The target is a pyridoxamine 5'-phosphate oxidase family protein from Pseudomonadota.

Target sequence: MAKLTSQALEAWNNHDERMVLTTTSQDNAPNSIWVICAKLINDDQFVIANNAFSKTLQNINLGSRGSLLYIAPERESYQVKGTLEYHTDGPIYDDMKIWLDPKFPGKGALVLNIEEVYYGAEQVV

Starting nanobody, numbered sequentially along the chain: QVQLVESGGGLVQAGDSLRLSCAASGRSIRNRQMGWFRQALGKEREFVAVITWFLDDTYYTDSVKGRFTISRDNAKNTVYLQMNSLKPEDTAVYYCARAAGYGLNPKNPNGGYVYWGQGTQVTVSS

Predicted starting complex, target first:
Amino acid sequence: MAKLTSQALEAWNNHDERMVLTTTSQDNAPNSIWVICAKLINDDQFVIANNAFSKTLQNINLGSRGSLLYIAPERESYQVKGTLEYHTDGPIYDDMKIWLDPKFPGKGALVLNIEEVYYGAEQVV
Amino acid sequence: QVQLVESGGGLVQAGDSLRLSCAASGRSIRNRQMGWFRQALGKEREFVAVITWFLDDTYYTDSVKGRFTISRDNAKNTVYLQMNSLKPEDTAVYYCARAAGYGLNPKNPNGGYVYWGQGTQVTVSS
């Protein structure tokens, strides 16, 4: 399991509001959604709150890997790829319900385990 | 790298006013969730006031509502806490904090605030 570089972490701590989460169906059709509610754990896992997943959740349940795209000013764009785990109870889910703003439903906690990190086109992890 | 520096604390009498300032450097505070938290001797750090990323909505802990006002000046990259009608129970170290993201619980000091100032002491005597 990989960790963010110092530069990717600094950009994460200052990322813009909306991020893109991409998953694939079993026939390799991509699905991209806007996400807002995410937190980085131990520099090696993103936890993304499921507030309104639909096709994304279907893809996750069928074993999709994931991609998270985030950006900070001034155009510091990163893509993180890895494996996905979905939780509707247990320690990760309970922790998500604590850090998530209570106005969001938080139906489940999606973990993205970091494997690869890209700065624009350049793989940095 | 983001740095937050608080100023404006001091020793005052009950009923007095103070204005705390939090000067940020490194990154803009525009549209960021910023907050003031405080820690009294022997107590856990607690939420005081937050100005959120969404429409600059503000939240206050119940004991300060109507007395304290959080604001920001994006041009000066500074967050303020105007504290009026101070009471001895307001005595604490006050910390400025900046959230790393969005959609995070604004009142939880441990949930998403990754940049913290060193704190400024406010002491309110009877």

All structures and binding outcomes described here were predicted by a model rather than measured.

## Mutant 1: G101A + N108M

The predicted binding outcome for G101A + N108M, compared with the starting design, was a loss. In the binder's CDR3, Ala101 only grazed target His15, as glycine had, and also brushed Ala38. Met108 rested against target Ile98, which asparagine had hardly reached. These added contacts did not explain the decline, and neither substitution was kept.

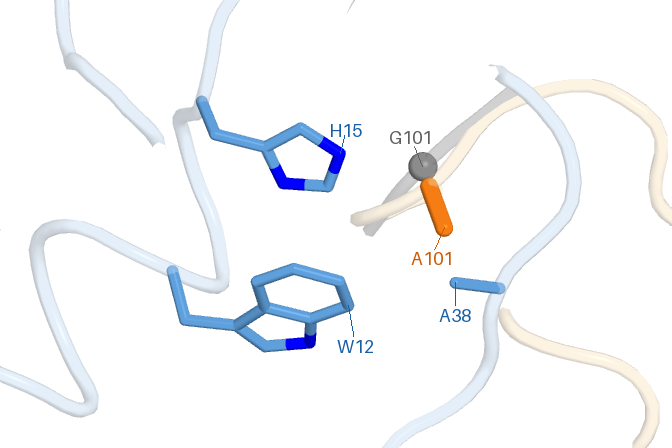
G101A beside target Trp12, His15 and Ala38, with the old side chain in gray, the new one in orange and target residues in blue. Only one of the repeated predictions is pictured each time, with dashes for its possible hydrogen bonds; some don't hold up in repeat predictions, and the text doesn't count them.

## Mutant 2: L104F

Modelled binding after L104F was better than that of the starting design. Leucine at this CDR3 position had leaned on target Trp99, and phenylalanine kept that contact while also reaching Lys39. The broader, flat ring probably suited a surface formed by a tryptophan and the hydrocarbon stem of a lysine. This mutant became the best design so far.

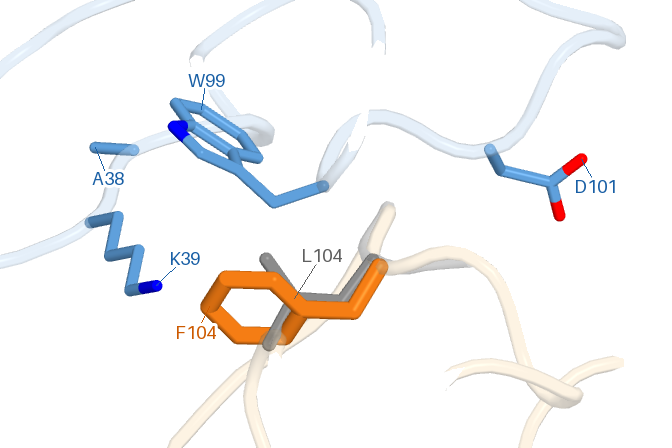
L104F with target Ala38, Lys39, Trp99 and Asp101.

## Mutant 3: Y102G

The model's verdict on Y102G was reduced binding relative to the best design so far. Tyr102 in CDR3 had lain across the target loop of His15, Asp16 and Glu17, whereas glycine merely skimmed Ile36 and Cys37. A new hydrogen bond from the backbone of binder Asn110 to target Lys39 apparently could not make up for the missing ring. Tyrosine was retained.

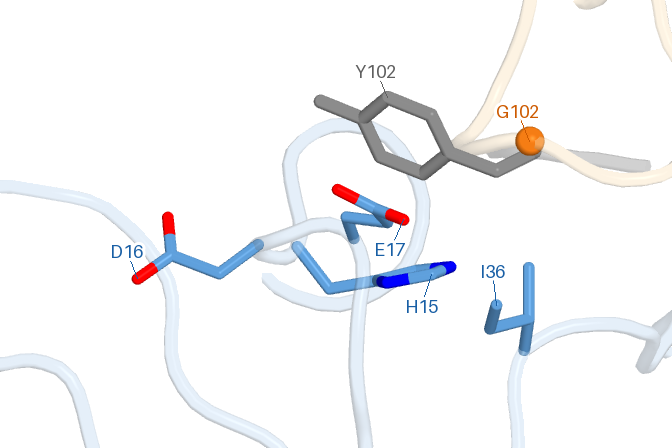
Y102G with target His15, Asp16, Glu17 and Ile36.

## Mutant 4: Y102I + P106L

Per the model, Y102I + P106L probably impaired recognition severely compared with the best design so far. Ile102 met target Glu17 and Ile36 but left His15 and Asp16, and Leu106 lost proline's light touch on target Asp101.

Elsewhere, binder Trp53 parted from target Glu17 and binder Asn105 from target Pro102, although binder Ala100, Phe104 and Asn110 gained contacts. The spread of these changes suggested that CDR3 had settled differently. The pair was discarded.

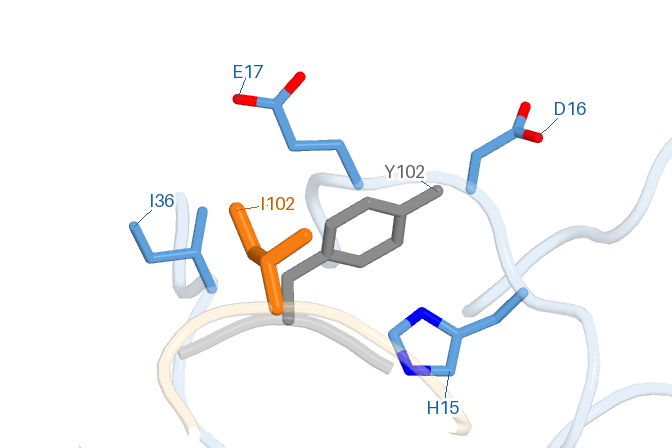
Y102I with target His15, Asp16, Glu17 and Ile36.

## Mutant 5: F54E + G103K

For F54E + G103K, the computed outcome against the best design so far was a large loss. CDR2 position 54 only brushed target Lys103, whichever residue it held. In CDR3, the new lysine kept glycine's backbone hydrogen bond to target Asp101 and pressed against target Ile36, Cys37 and Phe104. It also brought a positive charge near the target's own Lys103. Repulsion or crowding may have contributed, and both substitutions were dropped.

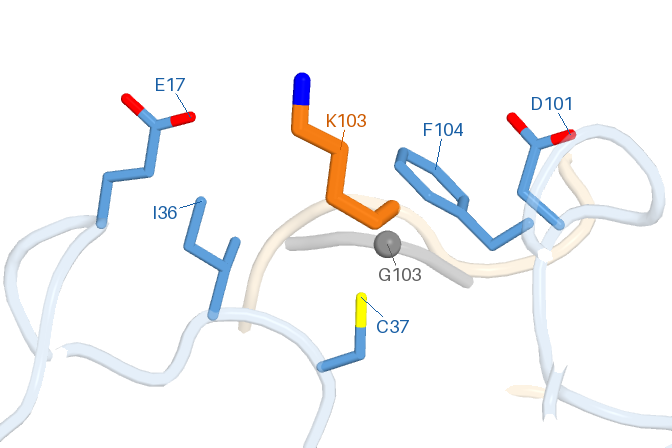
G103K with target Glu17, Ile36, Cys37, Asp101 and Phe104.

## Mutant 6: G103T + Y115H

Predicted binding after G103T + Y115H was far worse than that of the best design so far. Previously, binder Gly103 had bonded to the backbone of target Asp101, while Tyr115, at the end of CDR3, had touched target Asn13 and hydrogen-bonded to Asn14. The model could not place the mutant reliably, so its contacts could not be read or the blame divided. Neither change was kept.

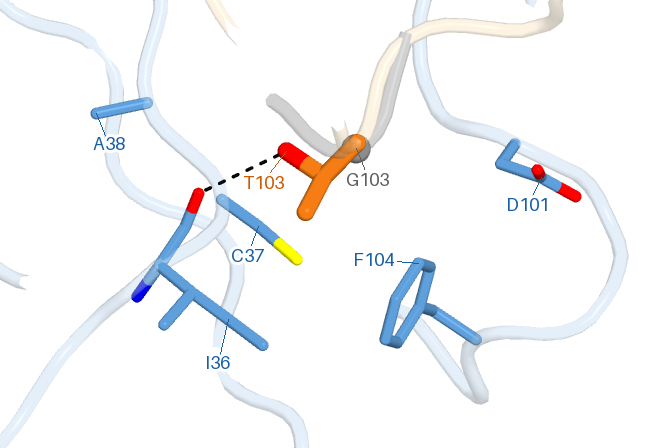
G103T with target Ile36, Cys37, Ala38, Asp101 and Phe104.

## Mutant 7: G101N + G103V

The computed verdict on G101N + G103V was sharply reduced binding, which left the best design so far in place. The two binder glycines flanked Tyr102, one grazing target His15 and the other bonding to target Asp101. No dependable binding arrangement emerged without them. Glycine permits backbone angles that other residues, especially branched ones such as valine, adopt poorly, so the loop may have lost a shape it needed.

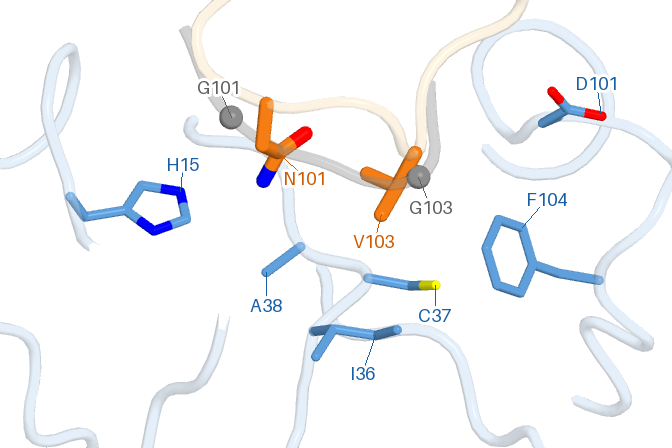
G101N + G103V with target His15, Ile36, Cys37, Ala38, Asp101 and Phe104.

## Mutant 8: R27L + F104A

According to the model, R27L + F104A probably left recognition much weaker than in the best design so far. Arg27 in CDR1 had formed salt bridges with target Glu10 and Glu76 and touched Asn14, while binder Phe104 had covered target Lys39 and Trp99. Leucine has no charge and alanine little reach, so both anchors were plausibly lost. The mutant's position on the target was too uncertain to check this, and it was set aside.

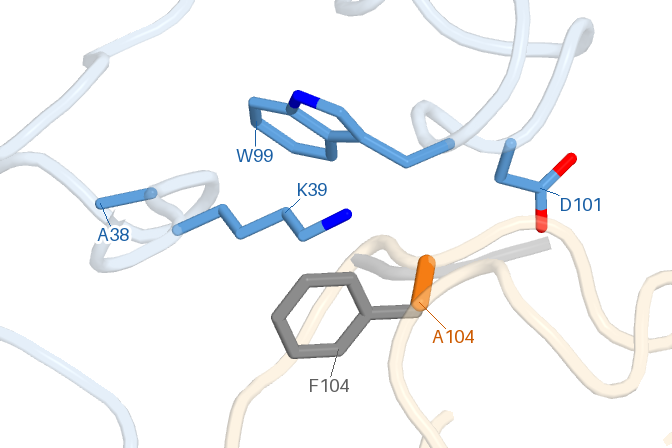
F104A with target Ala38, Lys39, Trp99 and Asp101.

## Mutant 9: R32K + F104G

Set against the best design so far, R32K + F104G gave a large predicted loss. Arg32 in CDR1 had hydrogen-bonded to the backbone of target Asn14 and His15 and rested on Asn14, but lysine kept only the His15 bond. Gly104 gave up target Lys39 and just skimmed Trp99, Leu100 and Asp101.

The backbone bond to target Lys39 passed from binder Gly111 to Asn110, and binder Asn108 bonded to the backbone of target Ile98. These adjustments seemingly did not offset the thinner packing, and the pair was rejected.

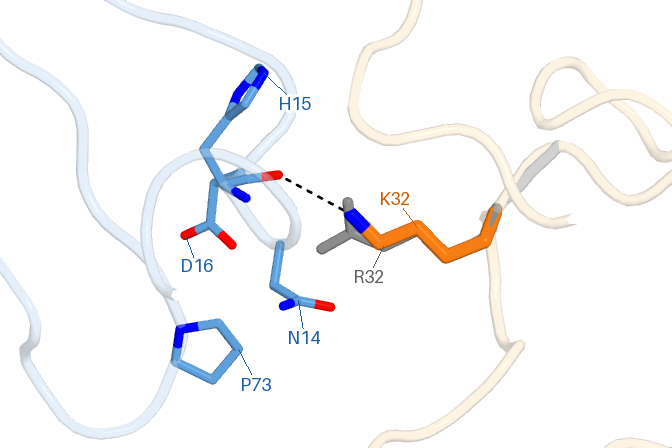
R32K with target Asn14, His15, Asp16 and Pro73.

## Mutant 10: G103M

With G103M, modelled binding was far worse than that of the best design so far. Methionine preserved the backbone bond to target Asp101 and added contacts with target Ile36, Cys37 and Phe104, much as lysine had. Because this substitution was uncharged and made alone, repulsion could not be the whole problem at this position. More likely, a side chain crowded the site or strained the loop, despite the extra contacts. Glycine stayed.

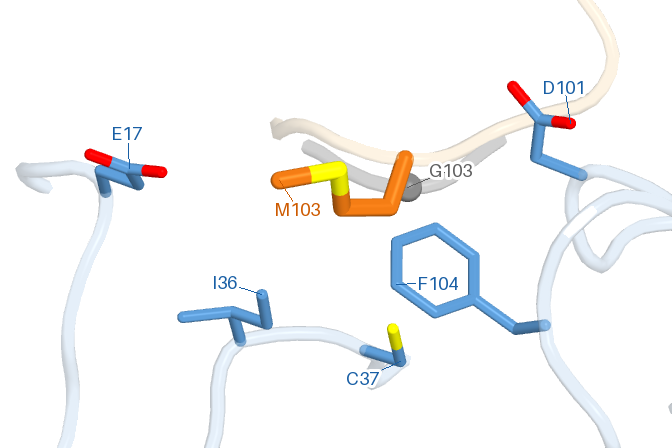
G103M with target Glu17, Ile36, Cys37, Asp101 and Phe104.

## Mutant 11: K107R + G111S

The predicted verdict on K107R + G111S was improved binding over the best design so far. CDR3 position 107 made no lasting target contact as either lysine or arginine. Ser111 kept glycine's backbone hydrogen bond to target Lys39 and added a contact with Trp99. A small side chain filling space there was a plausible explanation, although neither substitution was tested alone. Both were carried forward with L104F.

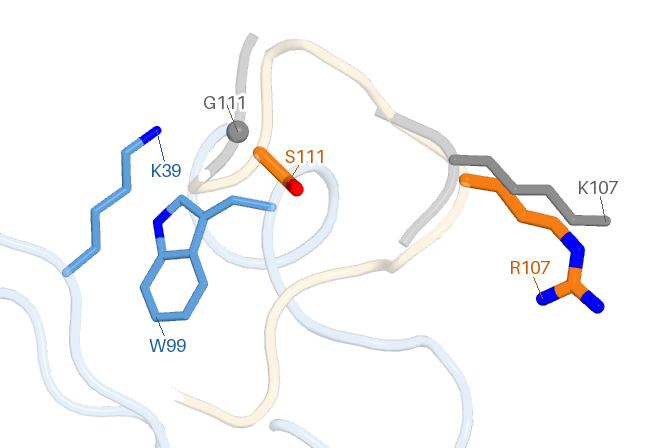
K107R + G111S with target Lys39 and Trp99.

## Mutant 12: A100N + Y115F

Per the model, A100N + Y115F probably enhanced recognition beyond that of the best design so far. In CDR3, Asn100 maintained alanine's contact with target Asn13 and added a hydrogen bond to it. Phe115 stayed against Asn13 but, lacking a hydroxyl, gave up the bond to Asn14.

Binder Arg98 and Tyr102 gained hydrogen bonds to the backbone of target Asn13 and His15, respectively, while binder Val114 lost touch with Asn13. The richer polar network may have explained the gain, with the credit belonging to the pair. Both were kept.

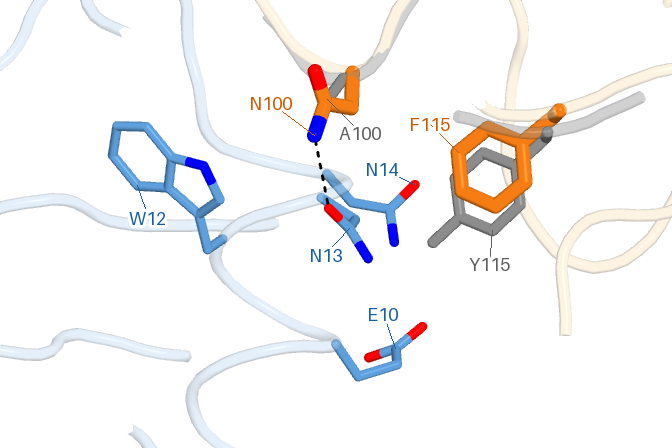
A100N + Y115F with target Glu10, Trp12, Asn13 and Asn14.

## Mutant 13: G103R

The modelled outcome for G103R, relative to the best design so far, was a large loss. Where binder Gly103 had paired backbone to backbone with target Asp101, arginine yielded no trustworthy placement on the target. The result fitted the earlier lysine, threonine, valine and methionine mutants, suggesting that this position had little tolerance for a side chain. Glycine was again retained.

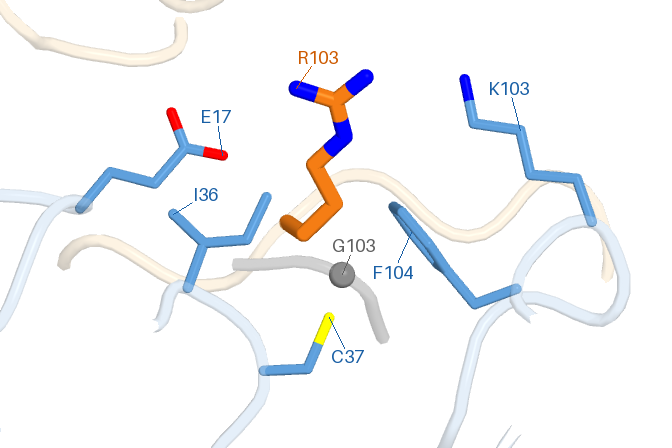
G103R with target Glu17, Ile36, Cys37, Lys103 and Phe104.

## Mutant 14: R32K + F104L

Binding after R32K + F104L was predicted to be worse than that of the best design so far. This time binder Lys32 preserved the hydrogen bonds to the backbone of target Asn14 and His15, though not arginine's packing against Asn14. Leu104 held target Trp99 but let go of Lys39. Undoing L104F probably accounted for some of the decline, leaving the lysine's share uncertain. Neither was adopted.

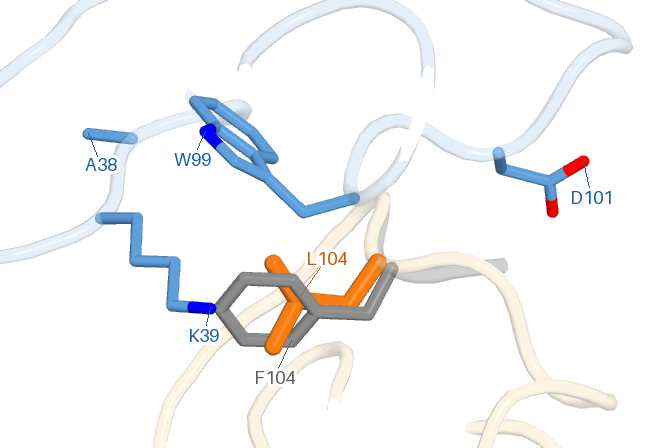
F104L with target Ala38, Lys39, Trp99 and Asp101.

## Mutant 15: G101A + Y102H

The model's verdict on G101A + Y102H was greatly reduced binding compared with the best design so far. Binder Ala101 sat more firmly against target His15 than glycine had. His102, however, touched only Glu17, losing tyrosine's contacts with His15 and Asp16 and its bond to the His15 backbone. Binder Arg98 also lost its bond to the backbone of target Asn13. The smaller ring may have been unable to span the loop, though alanine could have contributed. Both were discarded.

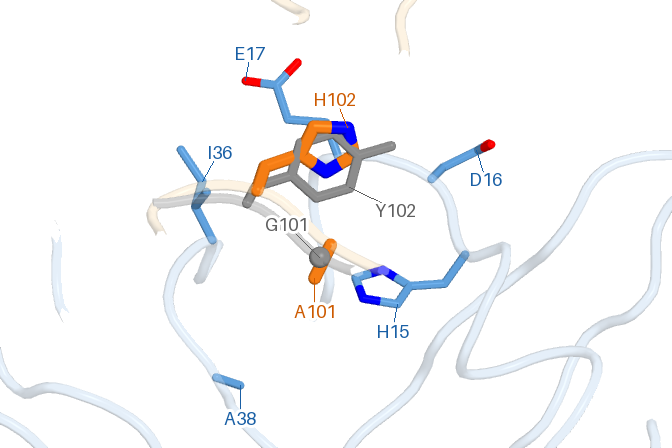
G101A + Y102H with target His15, Asp16, Glu17, Ile36 and Ala38.

## Mutant 16: Y102I

In the prediction, Y102I probably impaired recognition heavily relative to the best design so far. Isoleucine again met target Glu17 and Ile36, abandoning Asp16 and both the packing and the hydrogen bond at His15. Binder Arg32, Trp53 and Arg98 lost contacts with target Asn14, Glu17 and Asn13, respectively, while binder Asn100 gained a bond to His15 and Val114 regained Asn13. Made alone, this substitution suggested that tyrosine both covered the loop and helped seat its neighbours, so tyrosine stayed.

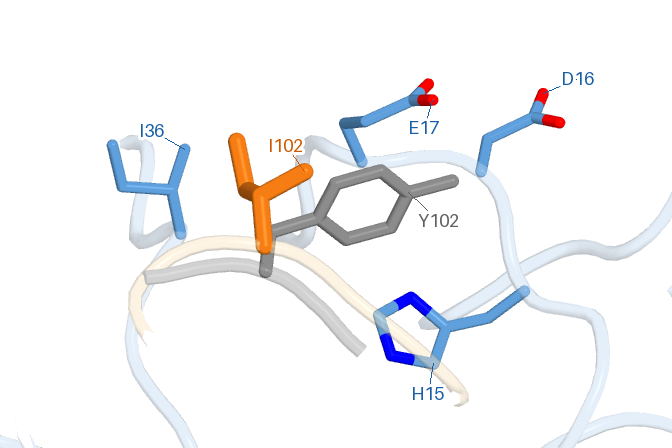
Y102I with target His15, Asp16, Glu17 and Ile36.

## Mutant 17: F104K

The computed outcome for F104K was a large loss against the best design so far. Lysine still touched target Lys39 and Trp99 and added a hydrogen bond to the Ala38 backbone. However, binder Tyr102 and Ser111 lost their bonds to target His15 and Lys39, and binder Pro106 left target Asp101. A flexible, charged chain probably supported the loop less well than a rigid, nonpolar ring. Phenylalanine was kept.

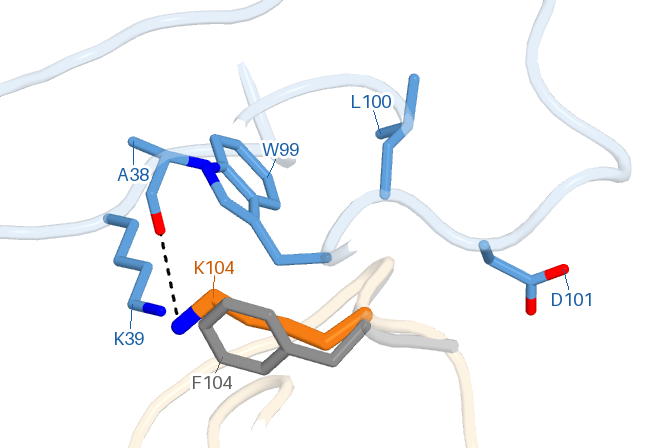
F104K with target Ala38, Lys39, Trp99, Leu100 and Asp101.

## What the target wants from a binder

The best design overall was mutant 12, carrying A100N + L104F + K107R + G111S + Y115F. It had a confidently modelled interface and was predicted to bind far better than the starting nanobody.

Final sequence: QVQLVESGGGLVQAGDSLRLSCAASGRSIRNRQMGWFRQALGKEREFVAVITWFLDDTYYTDSVKGRFTISRDNAKNTVYLQMNSLKPEDTAVYYCARANGYGFNPRNPNSGYVFWGQGTQVTVSS

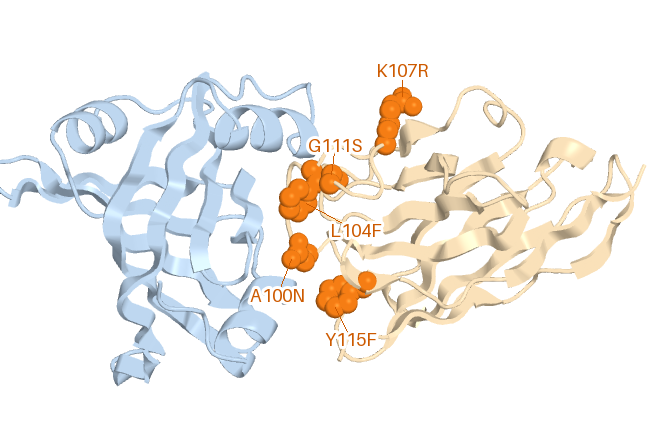
The whole final complex, with the target in pale blue, the binder in pale orange and side chains that differ from the start as orange spheres.

The predictions favored a CDR3 built around an aromatic, glycine, aromatic sequence. Binder Tyr102 spanned target His15 to Glu17, Gly103 paired with the backbone of target Asp101, and Phe104 covered target Lys39 and Trp99. Binder Asn105 bonded to the Trp99 backbone, and a small serine at 111, introduced together with Arg107, added contact with the same tryptophan.

Around target Asn13 to His15, the predictions favored hydrogen-bonding side chains: binder Arg32, Arg98 and Asn100, the last accompanied by Phe115. Binder Arg27 supplied positive charge for target Glu10 and Glu76, and Trp53 rested against Glu17, although neither role was tested in isolation.

The changes to avoid, by these predictions, were any side chain at binder position 103, loss of tyrosine at 102, and smaller or charged residues at 104. Replacing Gly101 or Arg32 also accompanied losses, though only in double mutants. Extra contacts alone were a poor guide, and the favored substitutions were those that added to the interface while preserving the central CDR3 contacts.